Target: acetyltransferase (GNAT) domain-containing protein from Prosthecobacter.

Target sequence: MAEIYRLCIEGADWMPTKAQAAADFHRDSAGERQFVVEIEKEVLGFISVWEPDAFIHLLFVHPRYQGVGVGTLLLEGLIQHVSPPWRLKCVCANRRAREFYQKRGWRWLEQGLSEGDPYDLLEFGCAG

Starting binder sequence: QPPIRFRQPRPGLTRAQLKNVHQKYRERTGLKDITFDQFIRMPTDMKYFGGDMGLFAELVKLQ

In silico complex, binder last:
Amino acid sequence: MAEIYRLCIEGADWMPTKAQAAADFHRDSAGERQFVVEIEKEVLGFISVWEPDAFIHLLFVHPRYQGVGVGTLLLEGLIQHVSPPWRLKCVCANRRAREFYQKRGWRWLEQGLSEGDPYDLLEFGCAG
Amino acid sequence: QPPIRFRQPRPGLTRAQLKNVHQKYRERTGLKDITFDQFIRMPTDMKYFGGDMGLFAELVKLQ
Repeated sequence: MAEIYRLCIEGADWMPTKAQAAADFHRDSAGERQFVVEIEKEVLGFISVWEPDAFIHLLFVHPRYQGVGVGTLLLEGLIQHVSPPWRLKCVCANRRAREFYQKRGWRWLEQGLSEGDPYDLLEFGCAG
Repeated sequence: QPPIRFRQPRPGLTRAQLKNVHQKYRERTGLKDITFDQFIRMPTDMKYFGGDMGLFAELVKLQ
């Protein structure tokens, strides 16, 4: 999981440089419930959830396995363990992630700012 | 094709552990008016509590 986090953060052109430099997998995911999708012994992607709020804090797919449905498998597996409604914050500059969630029935709730960077608050599994 | 597995390598904190972390966080920060409900939103709304994710992570390690 930590290696996937590092690789994805290093390649994230949508992420502010200060946030990339401050990234620390173990601190950033402290206390979160974590799941993986793997083949044999290789982890393809992971999801890290702050379960008290059903908040998906981290959802990352190894760069070599992006675009082949791993993110979908993570969300499909999660529904058996953490009941919707789920929420997450998706940085507006991360267009690929925004499209991924829109295609899968996530609803826009509001836009916010994190240290000057706009994000969308999205929700899955609730009409209101 | 080998099977795809969905696995949980790490469980979340129990309610008892969360209450203990909440108490310790209040003691260490002096923010004694933070309710448990406000505290459990801290990872998503950290700036509203004047929060310290480094301290939070430290206290979680002690559980």

All structures and binding outcomes here came from computation, not from experiment.

## Round 1: P43I

P43I, in the binder's second helix, ranked far higher than the starting design and became the current lead. Both side chains lay against target W50, but their surroundings shifted. Binder T44 traded its hydrogen bond to target D53 for one to W50, and binder K47 bonded to the backbone of target A30, while binder L18 and I40 lost contacts with W50. Removing proline may have let the helix settle more favorably.

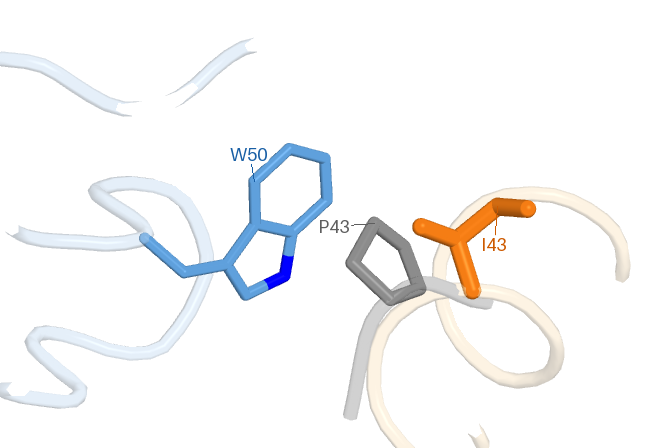
P43I beside target W50, with the old side chain gray, the new one orange and target residues blue. Here and below, any dashes link polar atoms that lie close in one sampled model; the description keeps to bonds found in a majority of the models.

## Round 2: Y48D

The calculation disfavored Y48D, also in the second helix. Tyrosine had hydrogen-bonded to target D53 and rested against D53, F55, K89 and L121. Aspartate made a salt bridge with target K89 and a hydrogen bond to S114, which apparently could not replace the ring's broad contact.

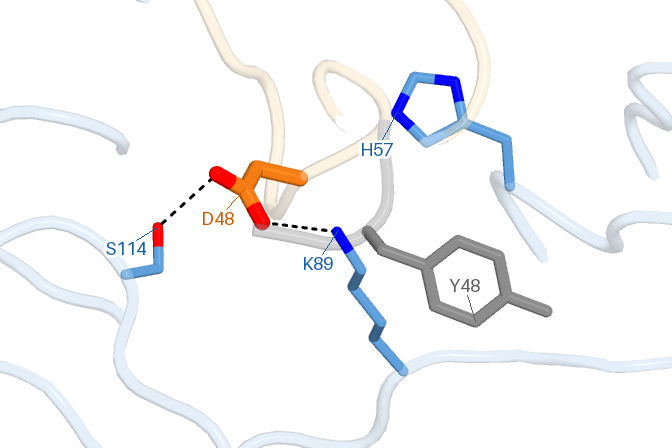
Y48D with target H57, K89 and S114.

## Round 3: L18M

L18M, in the first helix, ranked about level with the current lead and was not kept. Leucine had only grazed target W50 and P52, whereas methionine packed against W50. Binder Q8, L13 and M53 lost packing elsewhere, perhaps cancelling that gain.

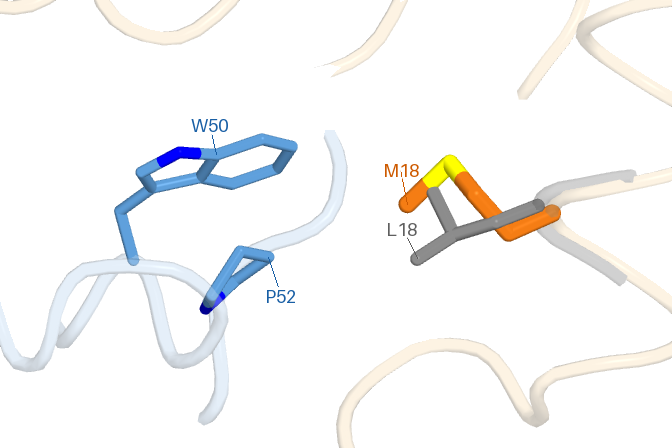
L18M near target W50 and P52.

## Round 4: Q8W

With Q8W in its strand, the binder was far less likely to bind, by the model. Glutamine had hydrogen-bonded to target R33 and lain against R33 and F35. The variant could not be placed reliably, so a cost from the missing amide or the added bulk could only be inferred.

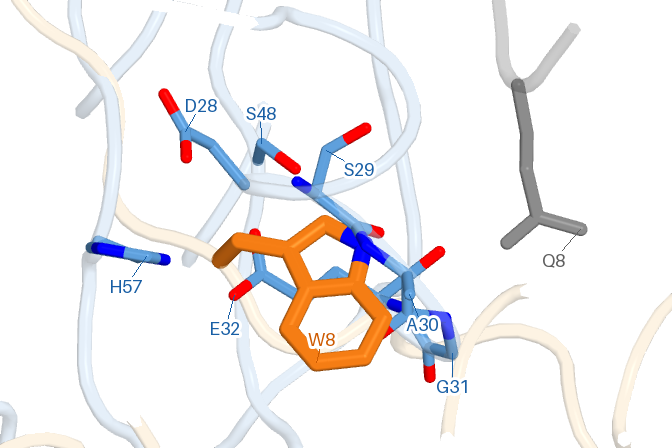
Q8W overlaid on the earlier pose, with target D28 to E32, S48 and H57.

## Round 5: R41L

R41L, in the second helix, left the ranking essentially unchanged and was set aside. Neither side chain held a steady contact with the target, which probably explained why losing the charge mattered so little.

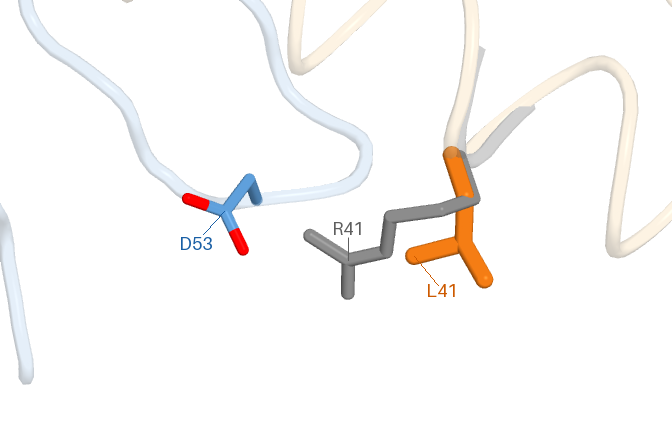
R41L with target D53.

## Round 6: P3Y, Q8L and F56M

Together, P3Y in the opening loop, Q8L in the strand and F56M in the third helix ranked far lower. Binder Y3 gained packing against target E40. Binder L8 still lay against target R33 and F35 but could not hydrogen-bond to R33, and M56 lost the phenylalanine's contacts with target A30 and W50. Binder P2, M53 and V60 also lost contacts. This round alone could not divide the cost among the changes.

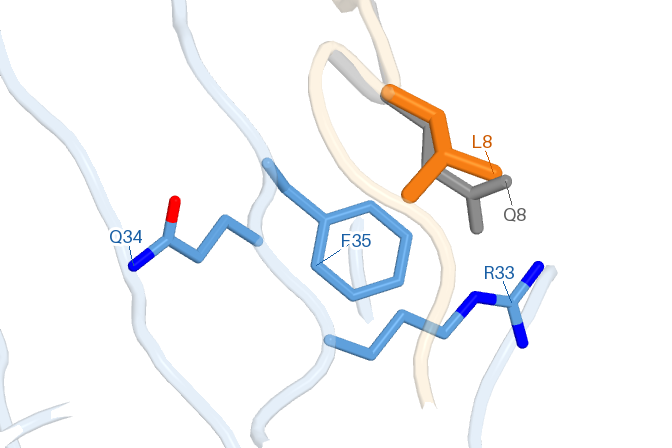
Q8L with target R33, Q34 and F35.

## Round 7: Q8Y

The strand change Q8Y was strongly disfavored by the calculation. No dependable binding arrangement emerged. Tyrosine can form hydrogen bonds, but its hydroxyl sits beyond a rigid ring and presumably could not reproduce the glutamine's bond to target R33.

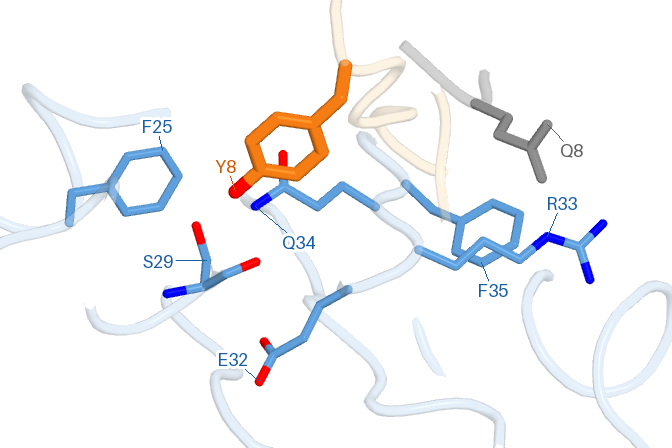
Q8Y overlaid on the earlier pose, with target F25, S29 and E32 to F35.

## Round 8: Y48R

Y48R, in the second helix, was about as likely to bind as the current lead, by the model, and was not adopted. Arginine replaced the hydrogen bond to target D53 with a salt bridge and kept the F55 packing and the backbone bond to K89, though it approached the target's positive R87. Unlike aspartate, it preserved contact with D53 and F55, a plausible reason it was tolerated.

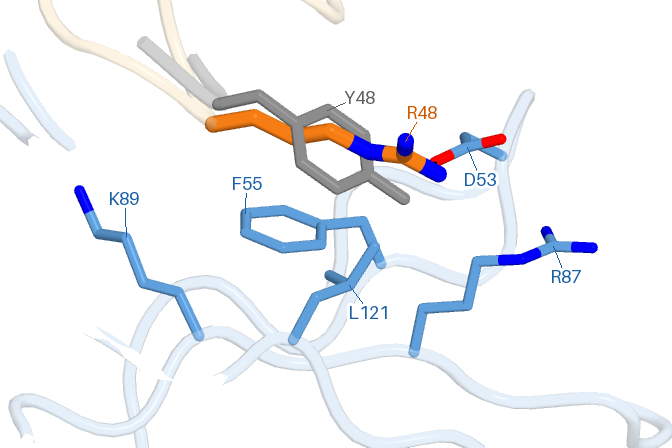
Y48R among target D53, F55, R87, K89 and L121.

## Round 9: F6T

F6T, in the strand, ranked far lower. The phenylalanine ring had nestled between target F35, on a strand, and L74, G77 and H81, on a helix. The model found no trustworthy placement for the variant; small, polar threonine probably left this largely hydrophobic site unfilled.

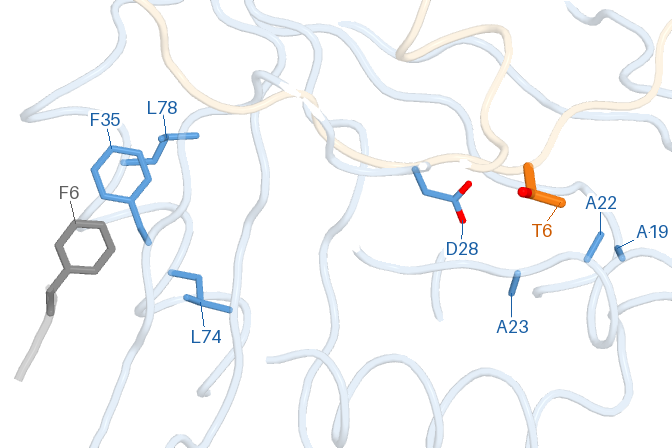
F6T overlaid on the earlier pose, with target residues including F35, L74 and L78.

## Round 10: Q8L

On its own, Q8L made the design far less likely to bind, by the model. The pose was uncertain, but this strand change was evidently enough for a drop like that of round 6. Leucine is close to glutamine in size, so the shared fault of leucine, tyrosine and tryptophan seemed to be loss of the amide that bonded to target R33.

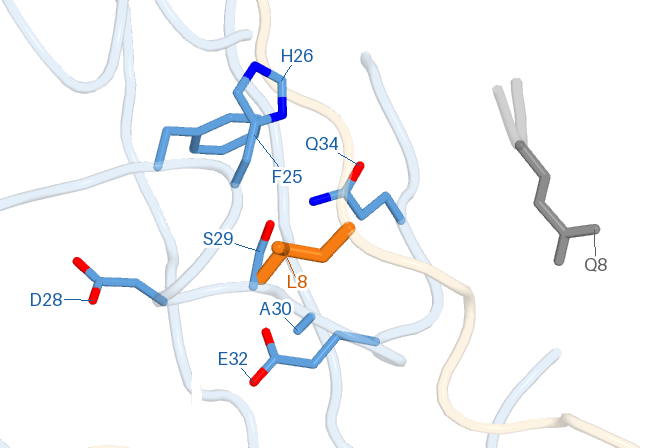
Q8L overlaid on the earlier pose, with target residues including S29, E32 and Q34.

## Round 11: R7E

The calculation was roughly indifferent to R7E, in the strand, and the current lead stayed. A salt bridge to target E38 gave way to two neighboring negative charges, yet packing against E38 and the backbone hydrogen bond with target V36 survived. Strand pairing appeared to matter more here than charge.

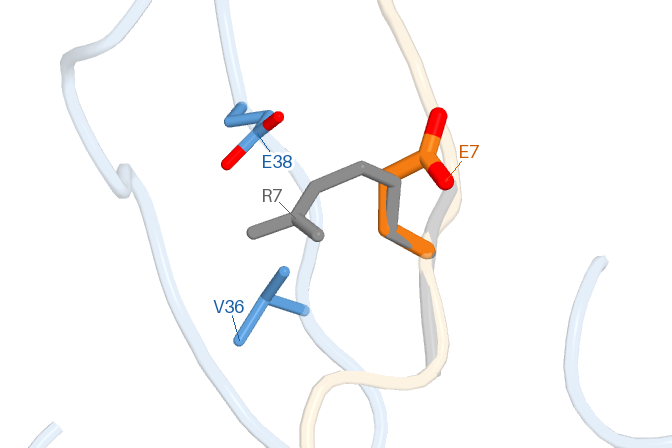
R7E with target V36 and E38.

## Round 12: L13F

L13F, in the loop after the strand, ranked lower. Phenylalanine kept the leucine's contact with target G31 and added a backbone hydrogen bond to it. Binder V60 moved from target G31 to A30, and binder L18 reached target W50. These contacts did not explain the decline.

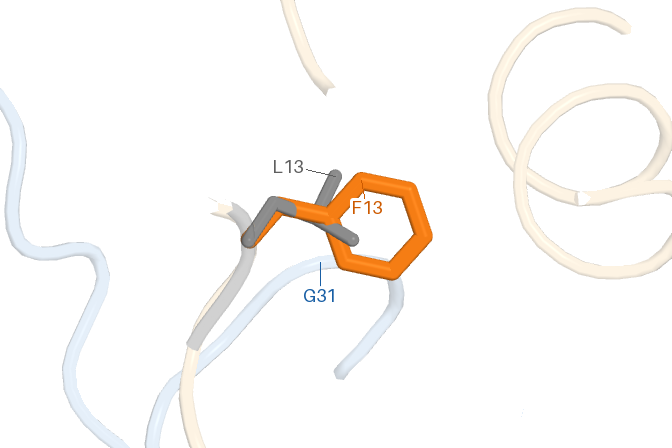
L13F beside target G31.

## Round 13: R7I, L18M and I34M

The combination of R7I in the strand, L18M in the first helix and I34M in a loop was favored by the calculation and became the current lead. Binder I7 gave up the salt bridge to target E38 but kept the backbone bond with V36 and packed against both. Binder M18 met target W50, binder M34 made no lasting contact, and binder K47 gained a bond to the backbone of target D28. Isoleucine suits strands, but no single change could be credited, and L18M alone had been neutral.

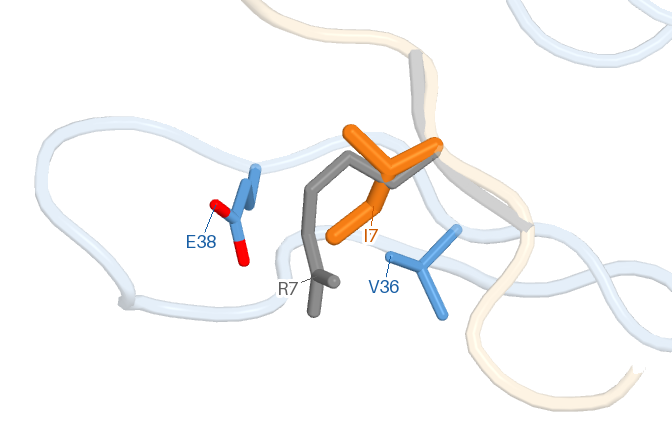
R7I with target V36 and E38.

## Round 14: F56Q

F56Q, in the third helix, ranked far lower than the current lead. Glutamine hydrogen-bonded to the backbone of target A30 but surrendered the ring's packing against A30 and W50. Binder T44 also lost its W50 packing, and binder K47 its bonds to the target backbone. New contacts from binder L13 and R15 did not compensate, suggesting that the ring supported this whole patch.

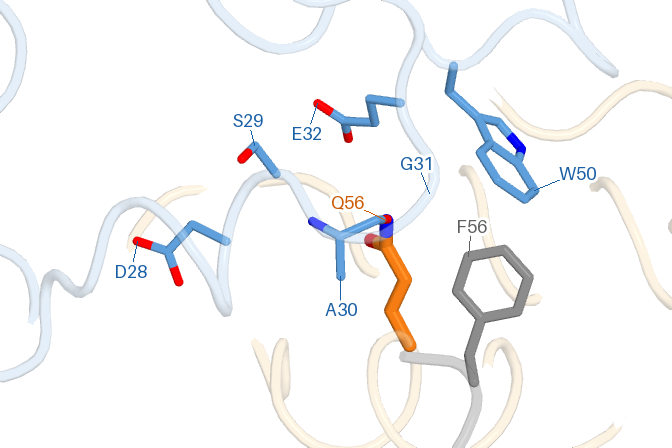
F56Q with target D28 to E32 and W50.

## Round 15: R5V

By the model, the strand change R5V left the design less likely to bind. Valine kept the backbone hydrogen bond with target E38 and added packing there, so the contacts offered no clear cause. Arginine had formed a salt bridge with E38 in the starting design, though not in the current lead, and its charge may still have helped.

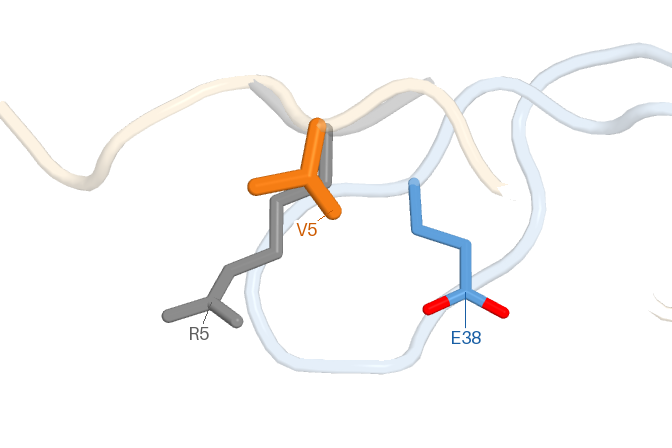
R5V beside target E38.

## Round 16: F6Y

F6Y, in the strand, ranked about the same and was not carried forward. Tyrosine retained the contacts with target F35, L74, G77 and H81, touched V37, and hydrogen-bonded to the backbone of L74 and L78. Set beside F6T, this suggested that the ring did the work and the hydroxyl added little.

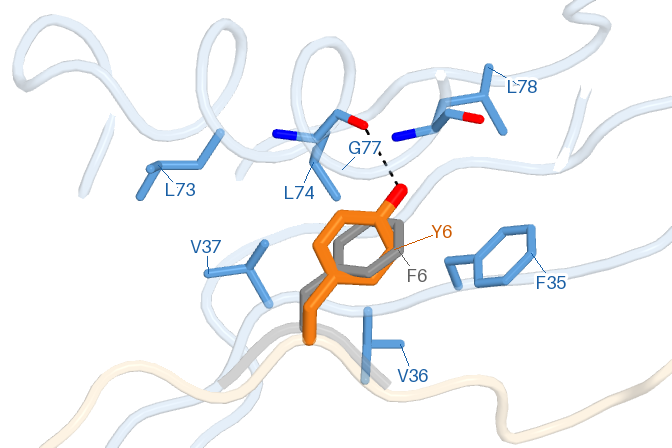
F6Y among target F35, V37, L74, G77 and L78.

## Round 17: M53Y

The calculation strongly disfavored M53Y, in the third helix. Methionine had rested against target D28, and tyrosine reached both R27 and D28, while binder Y48 and F56 gained packing against target R87 and G31, respectively. The added contacts left the large drop unexplained.

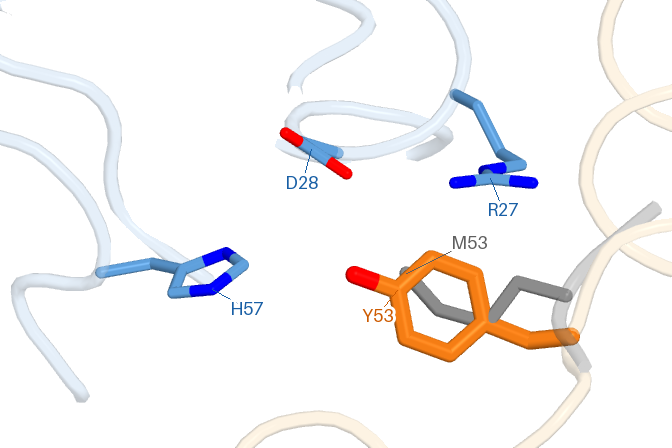
M53Y with target R27, D28 and H57.

## Round 18: P9L

P9L, in the strand, ranked higher and became the current lead. Proline had touched target M1, Q34, F35 and V36. Leucine kept Q34 and V36, reached target Y5, C8 and F46, and formed a backbone hydrogen bond with Q34. Binder F6 also gained target L78, although binder I7 lost its packing against V36. Leucine probably helped through its longer hydrophobic reach and the backbone NH that proline lacks.

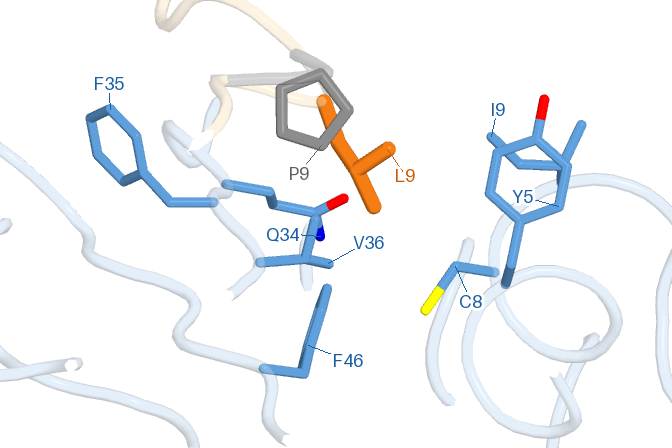
P9L among target Y5, C8, I9, Q34 to V36 and F46.

## The final design and what the target wanted

The round 18 design was the best overall. It carried R7I, P9L, L18M, I34M and P43I, and ranked far higher than the start, with a confidently predicted interface.

Final binder sequence: QPPIRFIQLRPGLTRAQMKNVHQKYRERTGLKDMTFDQFIRMITDMKYFGGDMGLFAELVKLQ

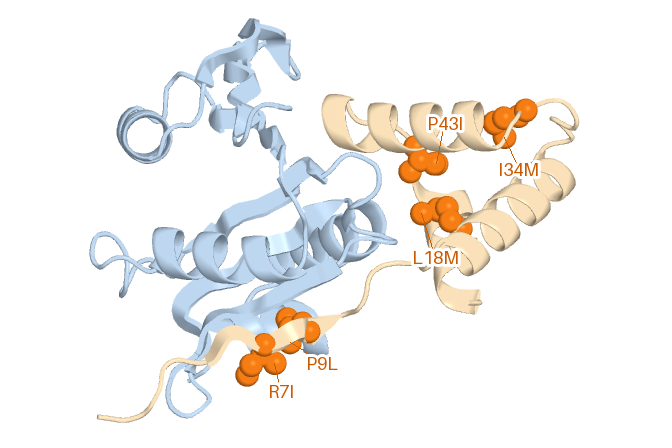
The final complex, with the target pale blue, the binder pale orange and side chains that differ from the start as orange spheres.

The predictions favored a binder strand paired through its backbone with target Q34, V36 and E38. Along that strand, they preferred an aromatic ring at position 6, glutamine at 8 to bond with target R33, and leucine over proline at 9. Arginine ranked above valine at binder position 5, whereas position 7 tolerated either charge and accepted isoleucine in combination.

Around target W50, the predictions favored isoleucine over proline at binder position 43 and retention of phenylalanine at 56. Binder position 48 suited tyrosine or arginine, both long enough to engage target D53 and F55.

The calculation argued against leucine or large aromatics at binder position 8, threonine at 6, aspartate at 48 and glutamine at 56. It also disfavored phenylalanine at 13 and tyrosine at 53, even though both added contacts.